Interviewer: The target is a Bradyrhizobium Mov34/MPN/PAD-1 family protein: MINCPVSMIDETLTFLRAAGERNSECVVLWLGRPRPEGADIVEAYLPHQIARADRFQIPPEGMDMLRTKLRSGRLMVAAQVHSHPQEAFHSKADDAWAIVRHERALSLVVPRFARDTSLANFVEQTKVFRFSDRATWDEVPRAQVVQECLRIL

The starting binder is a nanobody: QVQLVESGGGLAKPGGSLRLSCVATGTISRFYDAGWYRQAPGKDRELVAEIFLSGRANYADSVKGRFTISRDDAKNAVYLQMSDLKSEDTAVYYCNIWDSPGGLFGPDSIDYWGQGTRVTVSS

Where do they meet?

Designer: Mainly along the target's helical stretch from P60 to R71, plus nearby strands and loops. Numbering is sequential along each chain, not by an antibody scheme. All structures and effects on binding here are computed, not measured.

Interviewer: Binder L53 grazes target R67, and D111 forms a salt bridge with target R71. Should I expect L53→D + D111→Q to boost binding?

Designer: No, expect a decline, so the start remains our baseline. No reliable pose emerges. Losing the salt bridge may hurt, but either mutation could be responsible.

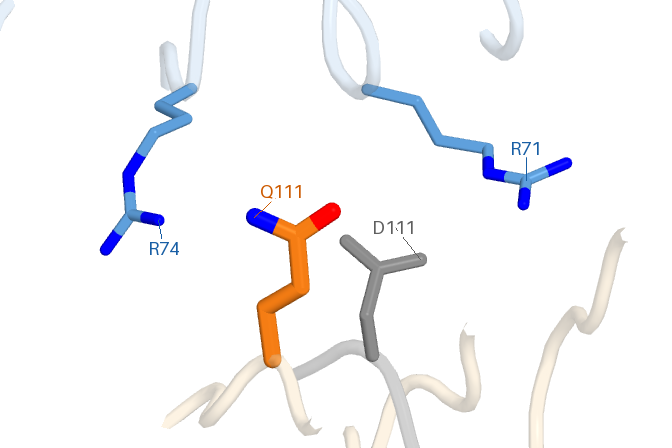
D111→Q near target R71 and R74, with the old side chain gray, the new orange and target residues blue. Each close-up shows one of several predicted models, with close polar atoms joined by dashes; a bond that most other predictions lack is treated as absent in the text.

Interviewer: Binder F31 and S109 make no steady target contact. Does F31→Y + S109→L represent an improvement?

Designer: Yes, a large predicted improvement, and the new baseline. Y31 only brushes target R67, while L109, in CDR3, packs against target R71 and makes a backbone hydrogen bond to R74. Leucine plausibly suits arginine's hydrocarbon stem, though its effect isn't isolated. Target R71 trades its bonds to binder N96 and D111 for a salt bridge with E50. Binder W98 shifts its packing from target R67 to R74, and binder S100 gains a hydrogen bond to R67.

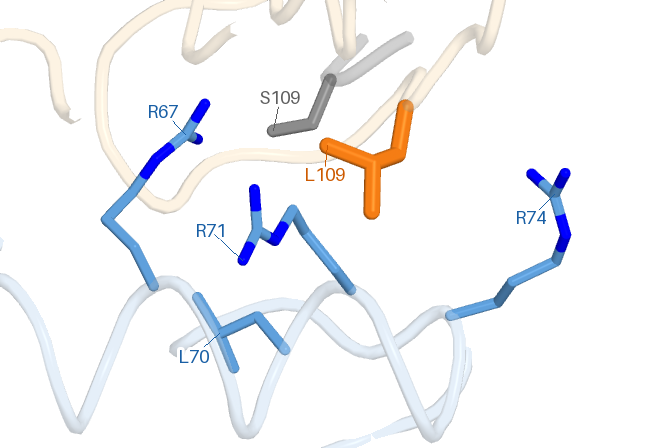
S109→L beside target R67, L70, R71 and R74.

Interviewer: Binder R56 lies against target P60 and E61 and pairs with D64; binder P107 rests on target P34, M76 and H102. Is R56→K + P107→N harmful or helpful?

Designer: Very harmful, the prediction suggests, with no dependable pose. Lysine keeps the charge, so I suspect polar asparagine on a largely nonpolar patch.

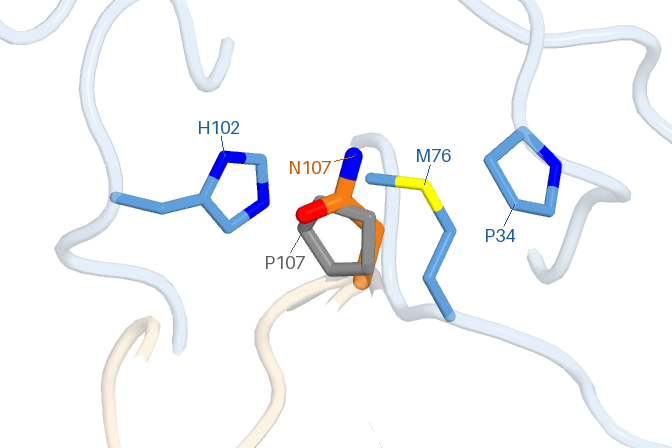
P107→N with target P34, M76 and H102.

Interviewer: Binder S54 skims target D64, and P107 sits on that same patch. Does binding get worse or better with S54→R + P107→I?

Designer: Much worse, most likely, and the predicted placement is uncertain. Isoleucine is nonpolar, so proline's rigid ring may matter, or arginine may crowd position 54.

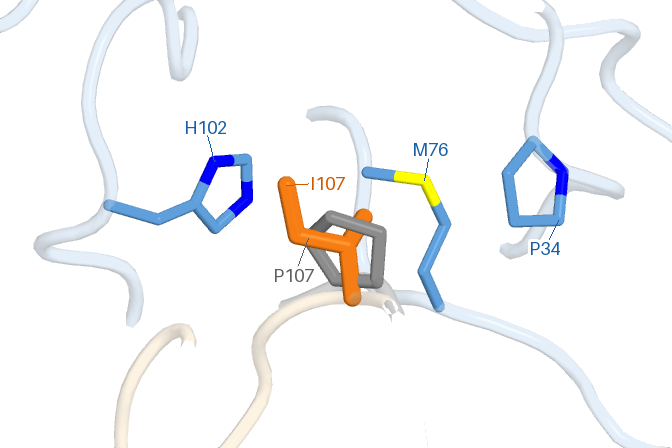
P107→I with target P34, M76 and H102.

Interviewer: Binder Y32 lightly touches target R67, and F52 leans on target D64. Suppose Y32→F + F52→A were introduced. What would happen?

Designer: Predicted binding would weaken, so the baseline stays. Both residues keep those contacts, and binder N96 regains its hydrogen bond to target R71. The contacts don't explain the decline; perhaps alanine covers less of the helix.

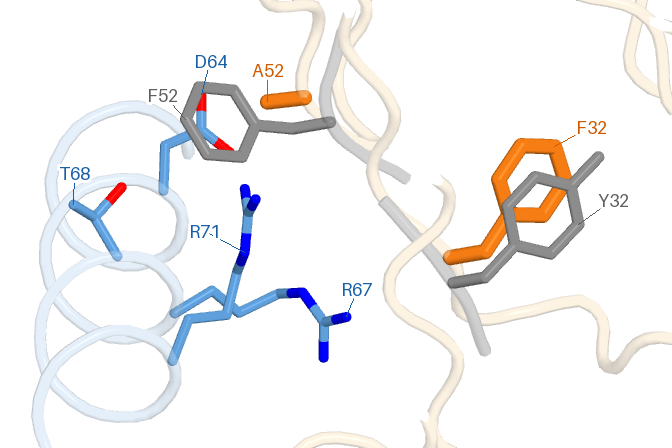
F52→A and Y32→F near target D64, R67, T68 and R71.

Interviewer: Binder D33, in CDR1, forms salt bridges with target R67 and R71, while P107 meets target P34, M76 and H102. Should I expect D33→V + P107→L to boost binding?

Designer: No, expect a steep decline, without a trustworthy pose. Valine cannot pair with the arginines, and leucine may loosen CDR3. Either could account for it.

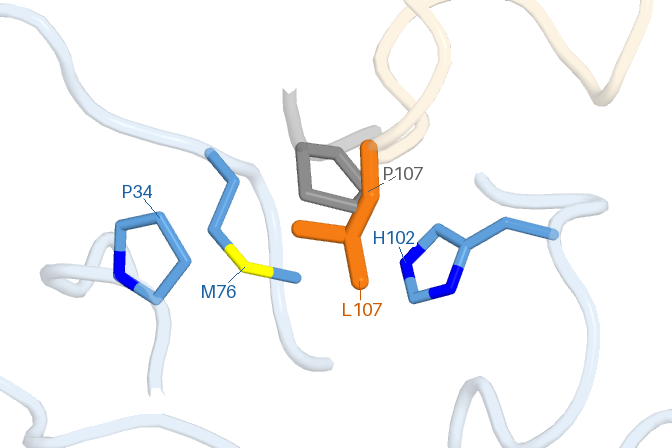
P107→L with target P34, M76 and H102.

Interviewer: Binder L109 contacts target R71 and R74, and D111 now pairs with that R74. Does L109→S + D111→S represent an improvement?

Designer: No, a large predicted regression. Neither serine holds a steady contact. Binder W98 swings from target R74 back to R67, and binder S100 loses its hydrogen bond, although L104 gains packing on target R101. This end of CDR3 seems to need the leucine, the acid or both.

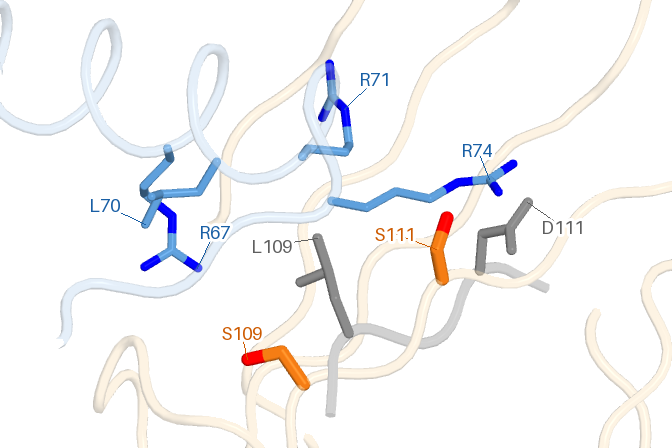
L109→S and D111→S near target R67, L70, R71 and R74.

Interviewer: Binder F52 and S54 both touch target D64, the serine only faintly. Is F52→G + S54→N harmful or helpful?

Designer: Very harmful, by the prediction, and no clear pose forms. Glycine removes the ring and adds flexibility, which may unsettle CDR2; asparagine could contribute too.

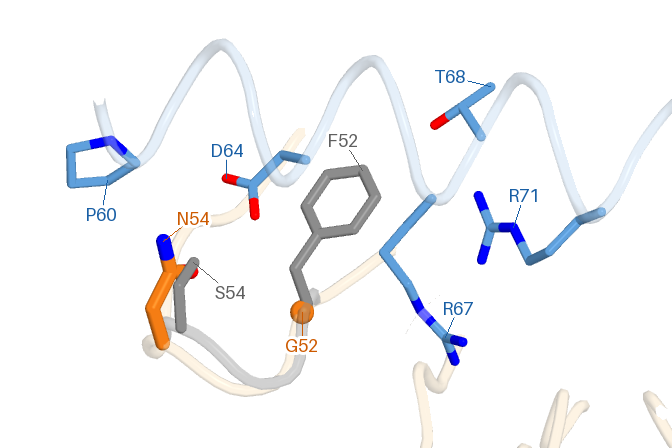
F52→G and S54→N laid onto the baseline pose, near target P60, D64, R67, T68 and R71.

Interviewer: Binder R56 contacts target P60, E61 and D64, and L104 lies against target R67. Does binding get worse or better with R56→W + L104→R?

Designer: Much worse, the modelling suggests. W56 merely grazes target D64, without the salt bridge. R104 hydrogen-bonds to the backbone of target A98, I99 and R101, but brings its positive charge close to R101's. Poorer charge matching probably outweighs the new bonds.

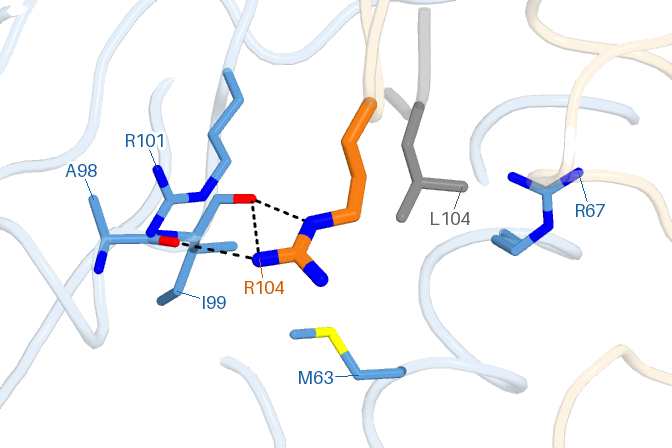
L104→R with target M63, R67, A98, I99 and R101.

Interviewer: Binder F52 rests on target D64, and G106 skims target L75, M76 and H102. Suppose F52→Y + G106→E were introduced?

Designer: Binding would be expected to weaken sharply, with no reliable pose. Glutamate may not fit where glycine passes close to the target, though tyrosine's hydroxyl could also interfere.

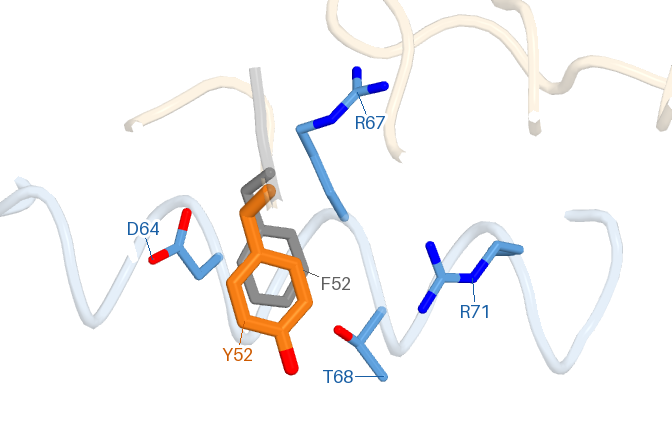
F52→Y near target D64, R67, T68 and R71.

Interviewer: Binder S100 hydrogen-bonds to target R67, and L104 packs against it. Should I expect S100→T + L104→Y to boost binding?

Designer: Yes, a boost is predicted, and both join the baseline. T100 keeps the bond, while Y104 keeps the packing and adds a backbone hydrogen bond to target R67. Binder W98 loses its packing on target R74. An aromatic ring may suit arginine's flat end, and threonine may steady the loop.

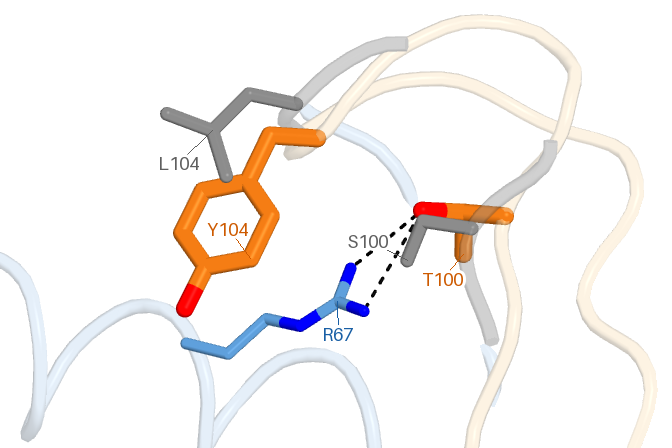
L104→Y and S100→T around target R67.

Interviewer: Binder Y31 brushes target R67, and D111 pairs with target R74. Does Y31→H + D111→A represent an improvement?

Designer: No, a large computed regression, leaving the pose uncertain. Each design so far that removes D111 fares worse, suggesting its charge matters, although another mutation always accompanies it.

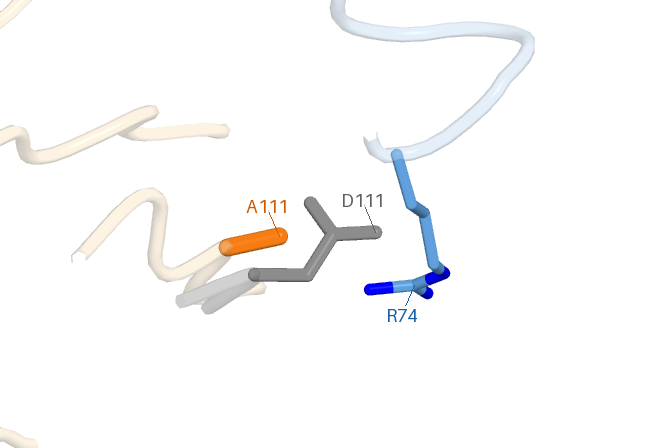
D111→A beside target R74.

Interviewer: Binder R30 has no steady target contact, and N96 just reaches target R71. Is R30→K + N96→R harmful or helpful?

Designer: Helpful, according to the prediction, so both enter the baseline. Neither new residue steadily touches the target. Two contacts seen earlier return: binder D33's salt bridge with target R71, and binder P107's packing on target H102. The benefit may be indirect, through loop shape.

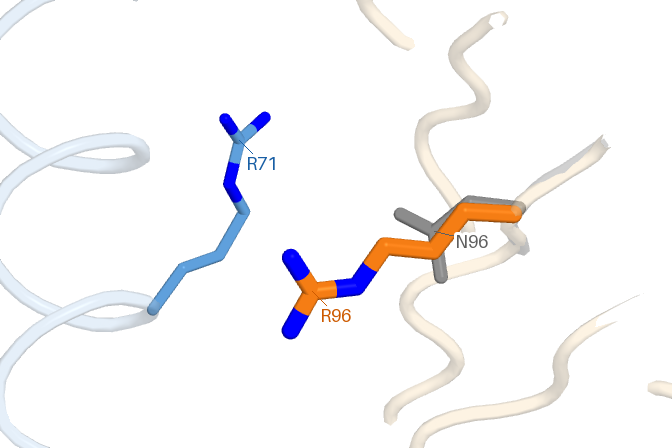
N96→R near target R71.

Interviewer: Binder S54 grazes target D64, and T100 hydrogen-bonds to target R67. Does binding get worse or better with S54→T + T100→S?

Designer: Much worse, most likely, and the modelled pose changes. T54 now lies against target R101, and S100 has no steady contact. Earlier baselines tolerate S100, so I suspect the branched threonine at 54, without proof.

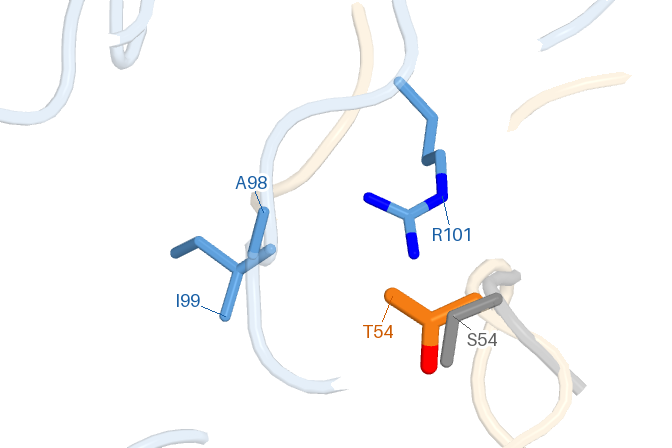
S54→T with target A98, I99 and R101, the old binder laid onto the new pose.

Interviewer: Binder R56 pairs with target D64. Binder F105 nestles among target M63, L66, R67, L70, V77 and I99, bonding backbone to backbone with V77. Suppose R56→S + F105→S were introduced?

Designer: Predicted binding would weaken greatly, with no credible pose, so the baseline stays. The serines probably replace neither the salt bridge nor the ring filling that hydrophobic pocket.

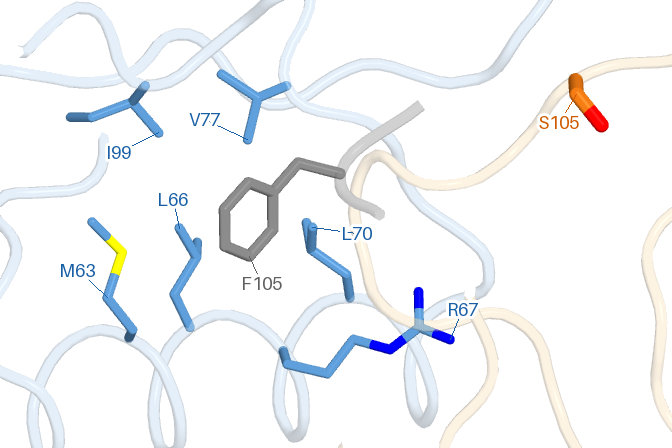
F105→S laid onto the baseline pose, among target M63, L66, R67, L70, V77 and I99.

Interviewer: Which design comes out best?

Designer: The one carrying R30→K + F31→Y + N96→R + S100→T + L104→Y + S109→L, with a confidently modelled interface and far better predicted binding than the start: QVQLVESGGGLAKPGGSLRLSCVATGTISKYYDAGWYRQAPGKDRELVAEIFLSGRANYADSVKGRFTISRDDAKNAVYLQMSDLKSEDTAVYYCRIWDTPGGYFGPDLIDYWGQGTRVTVSS

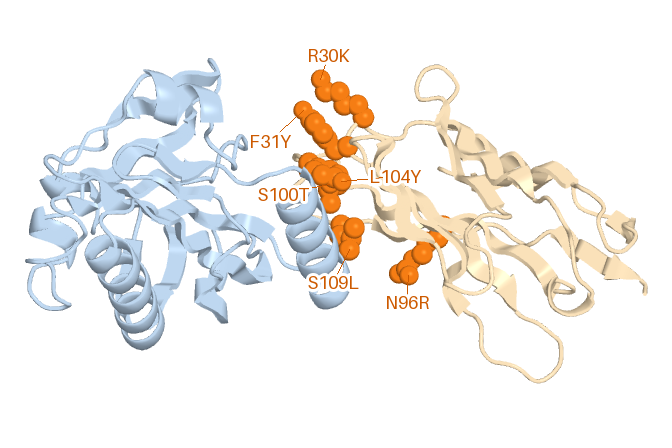
The final complex, target pale blue and binder pale orange, with side chains that differ from the start as orange spheres.

Interviewer: What does this target want from a binder?

Designer: The predictions favor a CDR3 that covers its nonpolar surface: aromatic F105 in the pocket beside the helix, small G106, and proline at 107 against target P34, M76 and H102.

They also favor surrounding the target's R67, R71 and R74. Binder D33, E50 and D111 supply negative charge, W98, Y104 and L109 supply bulky packing, and T100 adds a hydrogen bond. Facing target D64, they prefer binder F52's ring, a small S54 and positive R56.

Avoid stripping those charges, shrinking the packing residues, replacing the proline or putting positive charge beside target R101. Because the mutations come in pairs, each single-position preference remains an inference.